# Substitutions in a minibinder against RuvC

The target is the crossover junction endodeoxyribonuclease RuvC from Actinomycetota.

Target sequence: MRVLGIDPGLTRCGLGVVDGRAGRASMVAVGVVRTPADAEPAQRLIFLETELGAWMDRFSPEVVAVERVFADTNVTSVMTTAHATAIALLTAGKRGIPVVFHTPTEVKAAVTGSGRADKAQVTVMVTRILKLAEAPRPADAADALALAICHLWRGAATARLEALARAGAR

Starting binder sequence: EDLLKLIMGKDGEITFDEFEKRLEKYVEKEFKKYLKAGKETVEEIIKKVLNMRSKYILAYILKNQ

This is the structural model for those sequences.
């Protein structure tokens, strides 16, 4: 399975493409889309949409995994993150690519074993799991890769456990 | 800790495919146990069990690198 992870943001939007299955993941691509915070908002969104579309067209992911936004951050950060998330949804939707959401706690637990891990710990574990020669930079790129790994490891397992719960309820 | 001992038993070296098969059986067993106990929602149990599963996968990967 090939997953595109998106760590949404307008100033920096992390992108990571991972290929494989549970426990055997490899990096296909990693990057960051950057826009200046003082650029025109519509132009920032257009540029992000263009870049996300190019990544989806180039790498042909089967699923787009996005980090779920929490409202407990400051209002400006929440709004720009929500705008970037909407662009990711639209861009994937135009291509018929399913989008799934994962919480930061879920991603951290998947790649480090602790839902309370810091960004440095996530980066170390992503580097080890994907057998990279050097840590991905910036941290947004590592976070996008972690998100893709999280979906690779948990997506099928979640569906299997849900099916077991339904079978047991008959 | 001996996280891996429960899954690998006496076998010191197995492939990830064999480890995964054993792990998924253990995960399914634990999931059914928590469902039968009736103390948590399906969603809560799935989260708990998948967090545990991730620790075992990480332990295997790190041991074999």
């Amino acid at each position: 399975m090939r997953v595109l992870g998106i760590d949404p943001g307008l100033t920096r939007c992390g992108l990571g493409v991972v290929d494989g299955r549970a426990g055997r993941a490899s990096m296909v691509a990693v990057g960051v889309v950057r826009t200046p915070a003082d650029a025109e908002p519509a132009q920032r969104l257009i540029f992000l949409e263009t870049e996300l579309g190019a990544w989806m067209d180039r790498f042909s992911p089967e699923v787009v995994a996005v980090e779920r936004v929490f409202a407990d951050t400051n209002v400006t950060s929440v709004m720009t993150t929500a705008h970037a998330t909407a662009i990711a949804l639209l861009t994937a939707g135009k291509r018929g690519i399913p989008v799934v959401f994962h919480t930061p706690t879920e991603v951290k637990a998947a790649v480090t074993g602790s839902g309370r891990a810091d960004k440095a710990q996530v980066t170390v574990m992503v580097t080890r799991i994907l057998k990279l020669a050097e840590a991905p930079r910036p941290a947004d790129a590592a976070d996008a890769l972690a998100l893709a790994i999280c979906h690779l490891w948990r997506g099928a397992a979640t569906a299997r456990l849900e099916a077991l719960a339904r079978a047991g309820a008959r | 800790e001996d996280l891996l001992k429960l899954i690998m038993g006496k076998d010191g070296e197995i492939t990830f495919d064999e480890f995964e098969k054993r792990l998924e059986k253990y995960v399914e067993k634990e999931f059914k146990k928590y469902l039968k106990a009736g103390k948590e929602t399906v969603e809560e149990i799935i989260k708990k069990v998948l967090n545990m599963r991730s620790k075992y996968i990480l332990a295997y990967i790190l041991k074999n690198q």

All structures and binding effects here are computed predictions, with nothing measured experimentally.

## Variant 1: p.Ile46Arg, p.Val49Trp, p.Ser54Trp

Modeling suggests that p.Ile46Arg, p.Val49Trp and p.Ser54Trp in the binder greatly loosen binding versus the reference, the best design so far and initially the starting sequence. In the reference, binder Ile46 rests against target Leu161 and Glu162, binder Val49 grazes target Leu161, and binder Ser54 touches target Ala110 and hydrogen-bonds to target Arg154. The variant has no reliable placement, so crowding by the tryptophans is only a possibility.

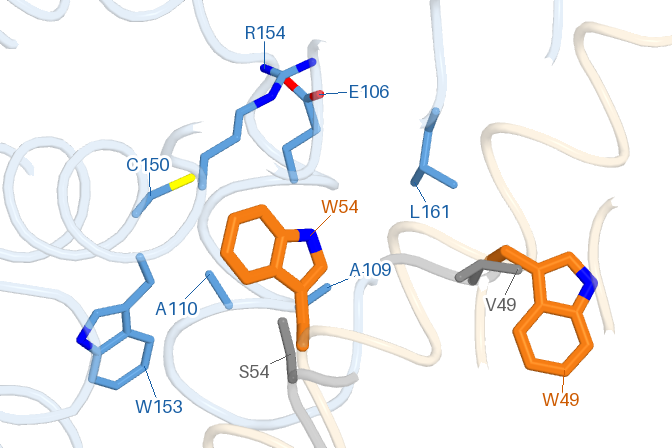
Binder p.Ser54Trp and p.Val49Trp near target Ala110, Trp153, Arg154 and Leu161, with old side chains gray, new ones orange and target residues blue. Throughout, dashed lines are the polar contacts of just the one model drawn; only those that persist from model to model count as bonds in the text.

## Variant 2: p.Glu24Tyr, p.Arg53Phe, p.Leu62Gln

With p.Glu24Tyr, p.Arg53Phe and p.Leu62Gln, the design is predicted to be a much poorer binder than the reference. The substitutions remove side chains that form a salt bridge to target Arg160, hydrogen-bond to the target Trp153 backbone, and cover target Met125 and Arg128, respectively. No dependable complex emerges to show which loss matters.

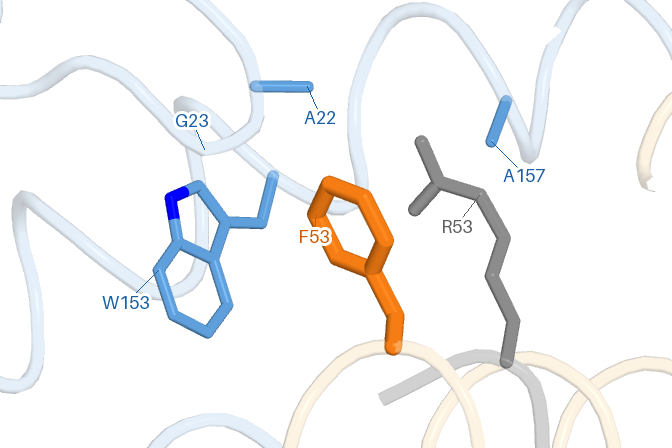
Binder p.Arg53Phe, overlaid on the reference pose, near target Trp153 and Ala157.

## Variant 3: p.Leu35Ile, p.Ile57Glu, p.Gln65Glu

For p.Leu35Ile, p.Ile57Glu and p.Gln65Glu, the predicted call is sharply reduced binding. In the reference, binder Leu35 skims target Ala165, binder Ile57 lies against target Trp153, and binder Gln65 hydrogen-bonds to the target Arg128 backbone. Burying a carboxylate against tryptophan could be costly, though the variant's position is unresolved.

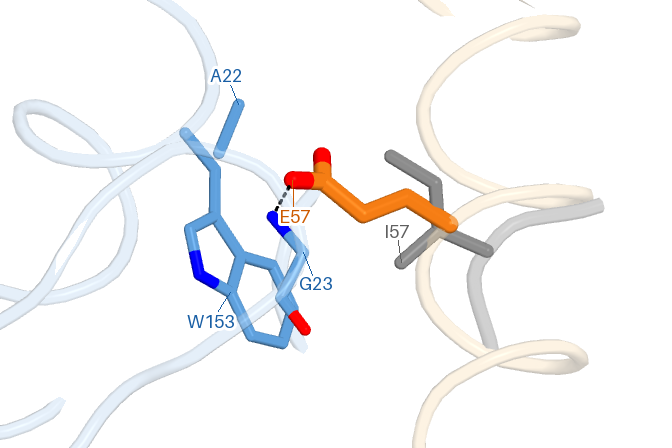
Binder p.Ile57Glu with target Ala22, Gly23 and Trp153.

## Variant 4: p.Glu28Asp, p.Arg53Ile, p.Leu58Ile

The modeled complex suggests that p.Glu28Asp, p.Arg53Ile and p.Leu58Ile loosen binding. Binder Asp28 keeps contact with target Leu164 and adds a salt bridge to target Arg160. However, binder Ile53 cannot hydrogen-bond to target Trp153 as arginine does, and binder Leu50 loses target Thr158 and Leu161. Binder Ile58 trades target Ile129 and Trp153 for Met125. The losses seem to outweigh both the bridge and some added packing by binder Ile57 and Ile61.

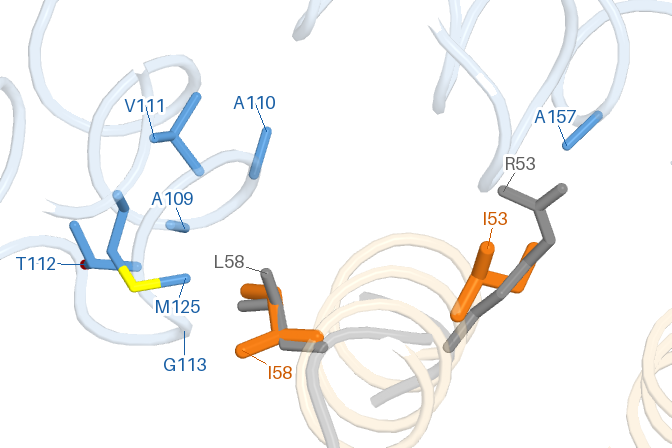
Binder p.Leu58Ile and p.Arg53Ile with target Val111, Thr112, Met125 and Ala157.

## Variant 5: p.Leu35Ile, p.Arg53Met, p.Leu62Lys

A binder carrying p.Leu35Ile, p.Arg53Met and p.Leu62Lys is expected to be far weaker than the reference. Binder Met53 lacks arginine's hydrogen-bond donors, and binder Lys62 introduces positive charge where leucine meets target Met125 and Arg128. Either could hurt, but there is no trustworthy bound structure to check.

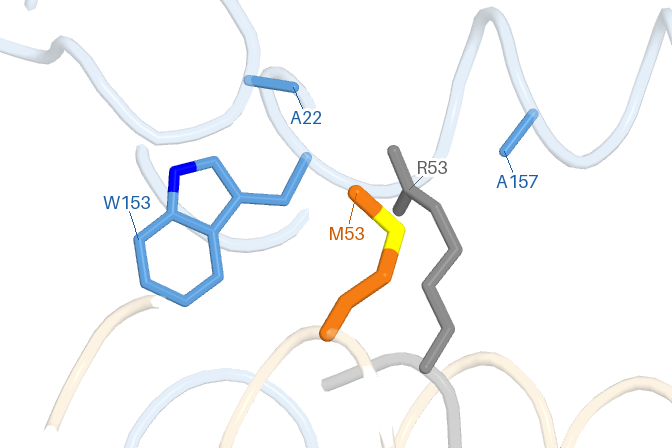
Binder p.Arg53Met, overlaid on the reference pose, near target Ala22, Trp153 and Ala157.

## Variant 6: p.Phe31Leu, p.Arg53Ile, p.Leu58Ile

The prediction for p.Phe31Leu, p.Arg53Ile and p.Leu58Ile is greatly reduced binding. In the reference, binder Phe31 spans target Leu161, Leu164 and Ala165, a nonpolar patch that leucine may cover less well. Variant 4 shares the other two substitutions and suffers less, but it also carries p.Glu28Asp, so the ring's role is not isolated. The bound arrangement here is uncertain.

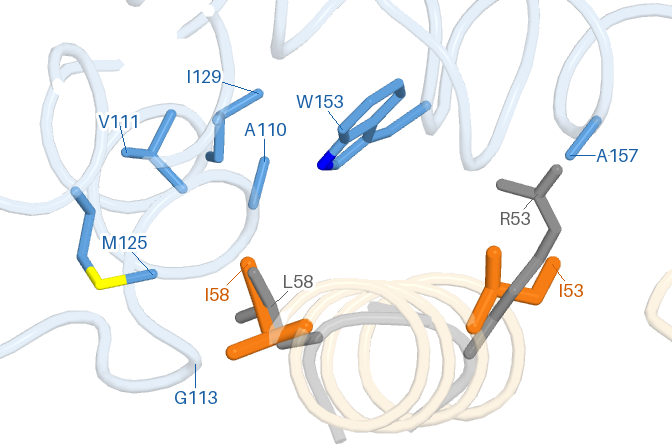
Binder p.Leu58Ile and p.Arg53Ile with target Val111, Ile129, Trp153 and Ala157.

## Variant 7: p.Leu50Gln, p.Arg53Leu, p.Lys55Gln

Modeling indicates that p.Leu50Gln, p.Arg53Leu and p.Lys55Gln loosen binding severely. Binder Leu50 normally sits against target Ala157, Thr158 and Leu161, while binder Lys55 touches target Gly113. A polar amide may suit the leucine's site poorly, and binder Arg53 is again removed. Without a credible docking, this remains inference.

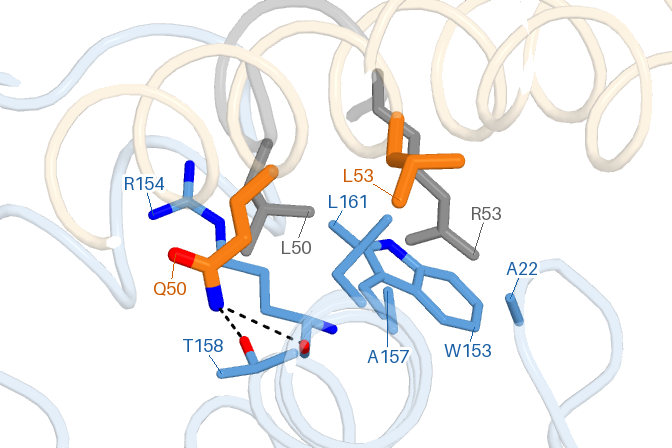
Binder p.Leu50Gln and p.Arg53Leu with target Trp153, Ala157, Thr158 and Leu161.

## Variant 8: p.Asp17Trp, p.Glu20Phe, p.Leu50Tyr

Together, p.Asp17Trp, p.Glu20Phe and p.Leu50Tyr give a much poorer predicted binder. Aromatic rings replace binder Asp17, which pairs with target Arg21, and binder Glu20, which brushes target Ala22. Tyrosine may also be too large for the site of binder Leu50. The model settles on no convincing complex.

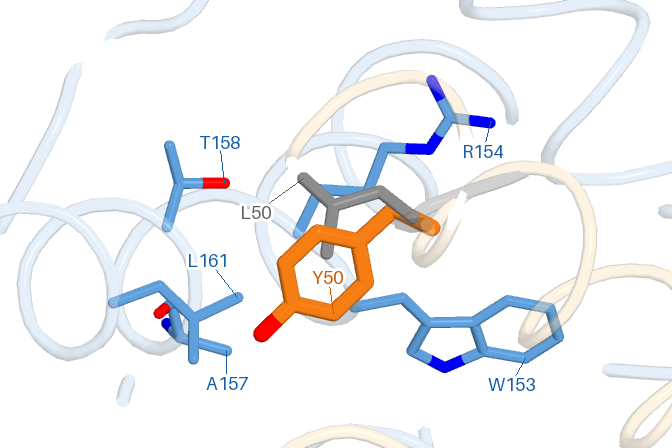
Binder p.Leu50Tyr with target Arg154, Ala157, Thr158 and Leu161.

## Variant 9: p.Phe16Ser, p.Phe31Tyr, p.Asn51Tyr

For p.Phe16Ser, p.Phe31Tyr and p.Asn51Tyr, the computed result is a large drop in binding. Binder Ser16 only skims target Ala22, Gly23 and Arg24, which phenylalanine covers. Binder Tyr31 keeps target Leu161 but loses Leu164 and Ala165, perhaps because its hydroxyl suits that nonpolar patch poorly. Binder Tyr51 gives up the hydrogen bond to target Arg154. All these sites lose contact, so none can be singled out.

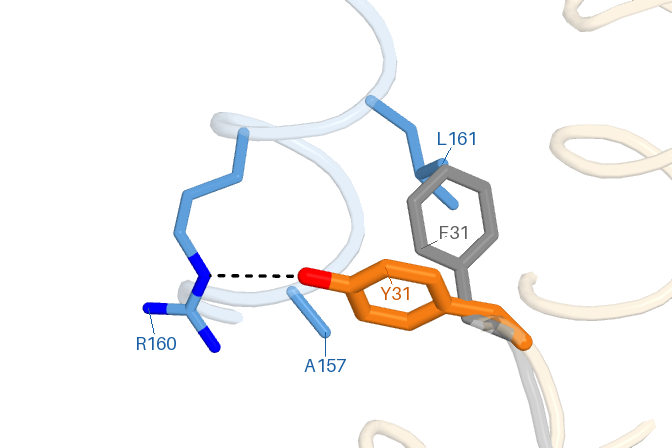
Binder p.Phe31Tyr, with the old binder overlaid on the new pose, near target Ala157, Arg160 and Leu161.

## Variant 10: p.Phe16Leu, p.Ile46Pro, p.Leu62Tyr

The modeled complex suggests that p.Phe16Leu, p.Ile46Pro and p.Leu62Tyr leave binding about unchanged, so the starting design remains the reference. Binder Leu16 exchanges target Ala22 for Arg21, and binder Tyr62 keeps target Arg128 but loses Met125. Binder Pro46 preserves packing with target Leu161 and Glu162, despite proline's tendency to disrupt helices. New contact between binder Tyr60 and target Gly23 may help offset any cost.

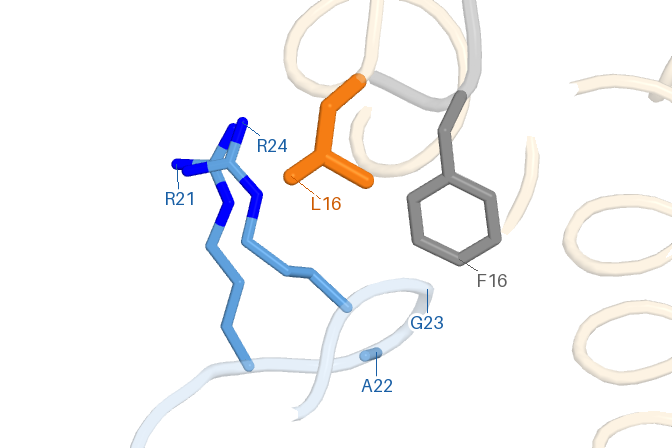
Binder p.Phe16Leu with target Arg21, Ala22, Gly23 and Arg24.

## Variant 11: p.Glu24Arg, p.Ile61Leu, p.Leu62Ile

With p.Glu24Arg, p.Ile61Leu and p.Leu62Ile, the binder is predicted to be far weaker than the reference. Reversing the charge of binder Glu24 plausibly turns its salt bridge with target Arg160 into repulsion. The other substitutions alter branching beside target Trp153 and Met125 and could also contribute, since the variant cannot be placed with confidence.

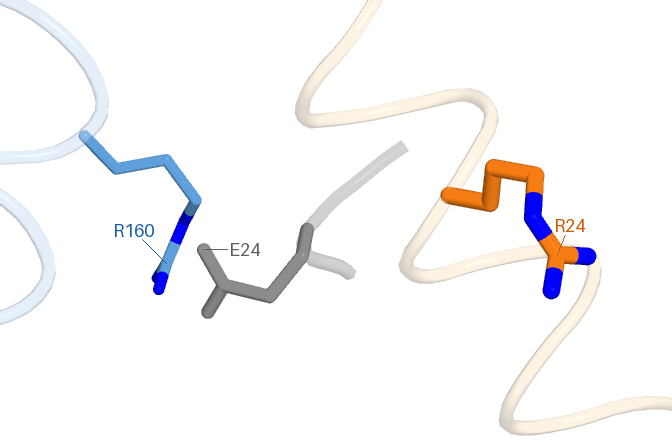
Binder p.Glu24Arg, overlaid on the reference pose, near target Arg160.

## Variant 12: p.Phe16Gln, p.Ile61Ser, p.Leu62Met

For p.Phe16Gln, p.Ile61Ser and p.Leu62Met, the predicted call is enhanced binding, and all three carry forward into a new reference. Binder Gln16 hydrogen-bonds to target Arg24 and the target Ala22 backbone, which a phenyl ring cannot do. Binder Ser61 retains target Gly23 and Trp153, while flexible binder Met62 keeps target Met125 and trades Arg128 for nonpolar Ile129. Binder Glu20 and Ile57 also gain target Ala22, and binder Tyr60 gains target Gly23. A closer fit along this target turn may explain the gain, though no substitution is tested alone.

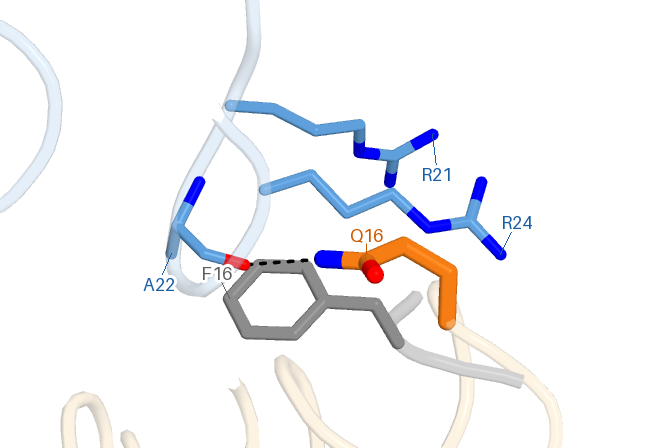
Binder p.Phe16Gln, with the old binder overlaid on the new pose, near target Arg21, Ala22 and Arg24.

## Variant 13: p.Val27Ala, p.Leu58Ile, p.Ser61Val

Modeling suggests that p.Val27Ala, p.Leu58Ile and p.Ser61Val greatly loosen binding versus the new reference. Binder Ala27 hardly reaches target Leu161, which valine contacts, and binder Ile58 loses target Met125 and Ile129. Binder Val61 keeps serine's partners. Farther away, binder Gln16 disengages from target Arg21 and Arg24, so the cost may be spread across the interface.

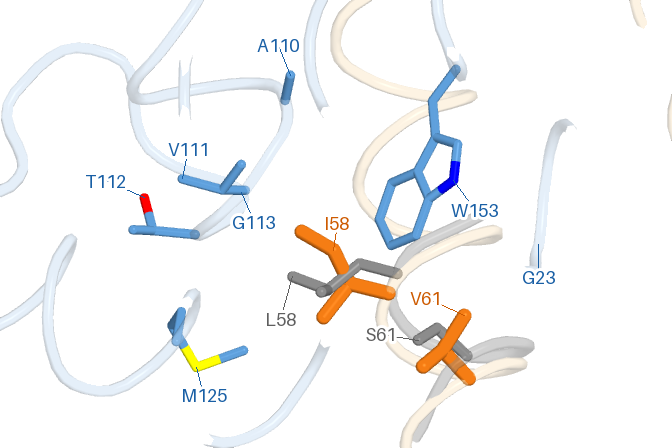
Binder p.Leu58Ile and p.Ser61Val with target Gly23, Val111, Thr112 and Trp153.

## Variant 14: p.Asp17Tyr, p.Glu24Val, p.Lys32Trp

A design with p.Asp17Tyr, p.Glu24Val and p.Lys32Trp is expected to bind much more poorly than the reference. Replacing the binder's acids removes their salt bridges to target Arg21 and Arg160. Binder Trp32 reaches target Gly168, whereas lysine only grazes target Leu164, but this peripheral packing apparently cannot replace the charge pairing.

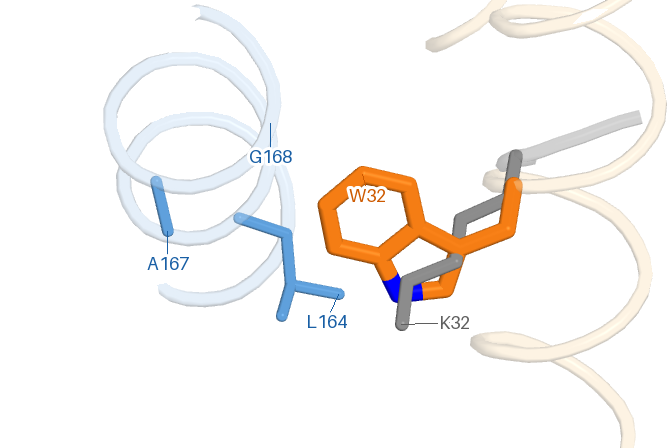
Binder p.Lys32Trp with target Leu164, Ala167 and Gly168.

## Variant 15: p.Lys47Gln, p.Val49Leu, p.Met62Arg

The prediction for p.Lys47Gln, p.Val49Leu and p.Met62Arg is sharply reduced binding. Binder Arg62 finds no stable partner, plausibly because target Met125 and Ile129 favor an uncharged neighbor, and binder Leu49 loses target Leu161. The whole binder shifts, its Asp17 switching from target Arg21 to Arg24. New links, including binder Gln47 to the target Ala109 backbone and binder Glu43 to target Arg154, do not appear to compensate.

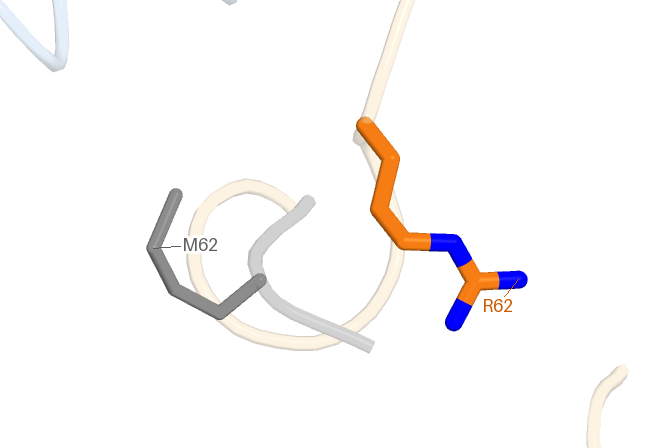
Binder p.Met62Arg, with the old binder overlaid on the new pose and no target residue near enough to draw.

## Variant 16: p.Glu28Asp, p.Lys47Glu, p.Ile57Met

The modeled complex suggests that p.Glu28Asp, p.Lys47Glu and p.Ile57Met loosen binding. Binder Asp28 again bridges to target Arg160, binder position 47 stays marginal, and binder Met57 keeps target Ala22 and Trp153. These local contacts do not explain the decline. It may be indirect, as binder Val49 loses target Leu161 and binder Met62 loses target Met125.

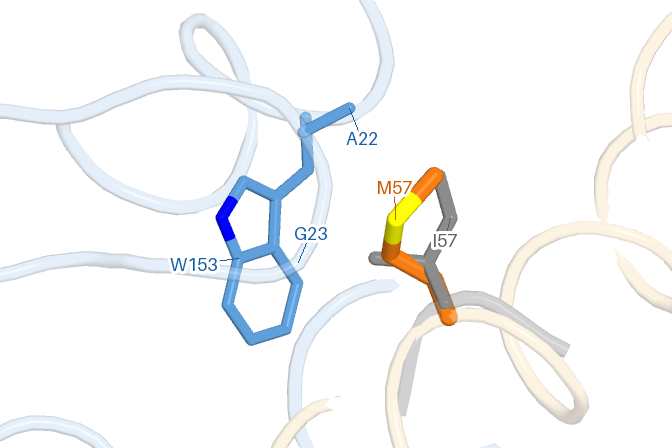
Binder p.Ile57Met with target Ala22, Gly23 and Trp153.

## Variant 17: p.Lys32Tyr, p.Ser54Trp, p.Ile57Leu

Combining p.Lys32Tyr, p.Ser54Trp and p.Ile57Leu gives a far poorer predicted binder than the reference. Binder position 32 remains peripheral, and binder Leu57 adds target Gly23. Binder Trp54 spreads over target Ala109, Ala110, Trp153 and Arg154, but the hydrogen bonds from binder Ser54 and Asn51 to that arginine disappear. Binder Met62 also loses target Met125. Added bulk seems a poor exchange for these interactions.

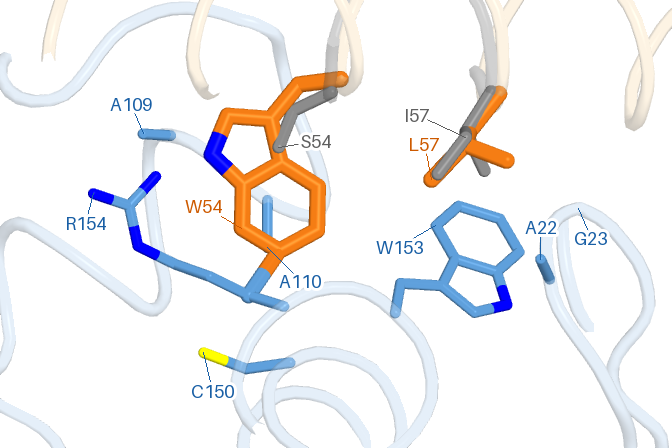
Binder p.Ser54Trp and p.Ile57Leu with target Ala22, Ala110, Trp153 and Arg154.

## Variant 18: p.Glu28Asp, p.Leu58Ile, p.Tyr60Phe

For p.Glu28Asp, p.Leu58Ile and p.Tyr60Phe, the predicted call is enhanced binding, and all three are kept. The shorter binder Asp28 adds a salt bridge to target Arg160, against which binder Glu24 now also packs. Binder Ile58 holds target Val111 and Thr112 but loses Met125 and Ile129, while binder Phe60 keeps target Gly23 without the hydroxyl. The bridge may help, but p.Glu28Asp and p.Leu58Ile both also occur in losing variants, so the credit belongs to the combination.

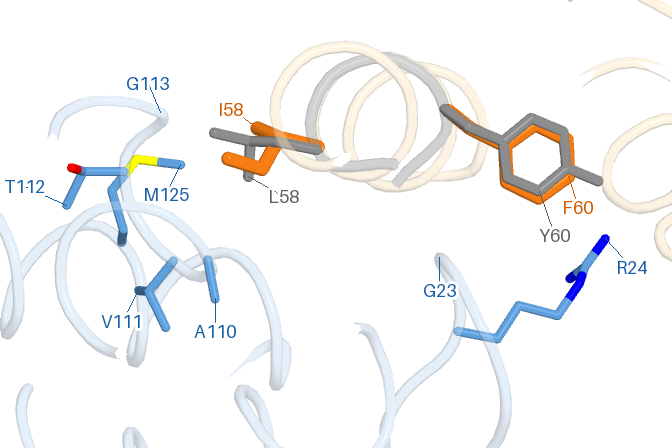
Binder p.Leu58Ile and p.Tyr60Phe with target Gly23, Arg24, Val111 and Thr112.

## The resulting design

Variant 18 is the best overall, with a confidently modeled interface and better predicted binding than the start. It carries p.Phe16Gln, p.Glu28Asp, p.Leu58Ile, p.Tyr60Phe, p.Ile61Ser and p.Leu62Met.

Final binder sequence: EDLLKLIMGKDGEITQDEFEKRLEKYVDKEFKKYLKAGKETVEEIIKKVLNMRSKYIIAFSMKNQ

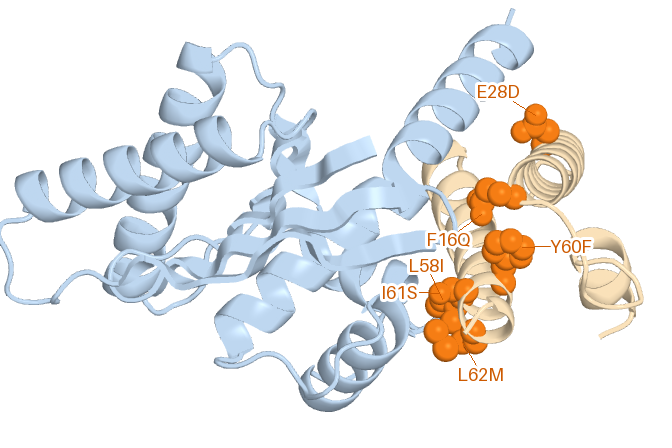
The final complex, with the target pale blue, the binder pale orange and side chains that differ from the start as orange spheres.

## What this target wants

Because substitutions always come in groups, preferences at single positions are inferred. Along the binder's second helix, the predictions favor acids facing arginines: binder Asp17 and Glu20 for target Arg21, and binder Glu24 and Asp28 for target Arg160. Binder Gln16 offers the reach and polarity to hydrogen-bond with target Ala22 and Arg24.

The target helix around Leu161 favors nonpolar cover, supplied by binder Val27, Phe31, Ile46, Val49 and Leu50. Beside it, binder Asn51 and Arg53 hydrogen-bond to target Arg154 and the target Trp153 backbone, respectively.

Toward the binder's end, Ile57, Phe60 and Ser61 fit the surface formed by target Ala22, Gly23 and Trp153. Binder position 58 takes leucine or, depending on context, isoleucine against target Val111 and Thr112. Binder position 62 suits a hydrophobic side chain such as methionine near target Met125 and Ile129.

In the binder, the predictions argue against removing the acids at 17 and 24, replacing Arg53 with a hydrophobic residue, or placing tryptophan at 54. They also disfavor leucine or tyrosine at 31, glutamine or tyrosine at 50, glutamate at 57, and positive charge at 62.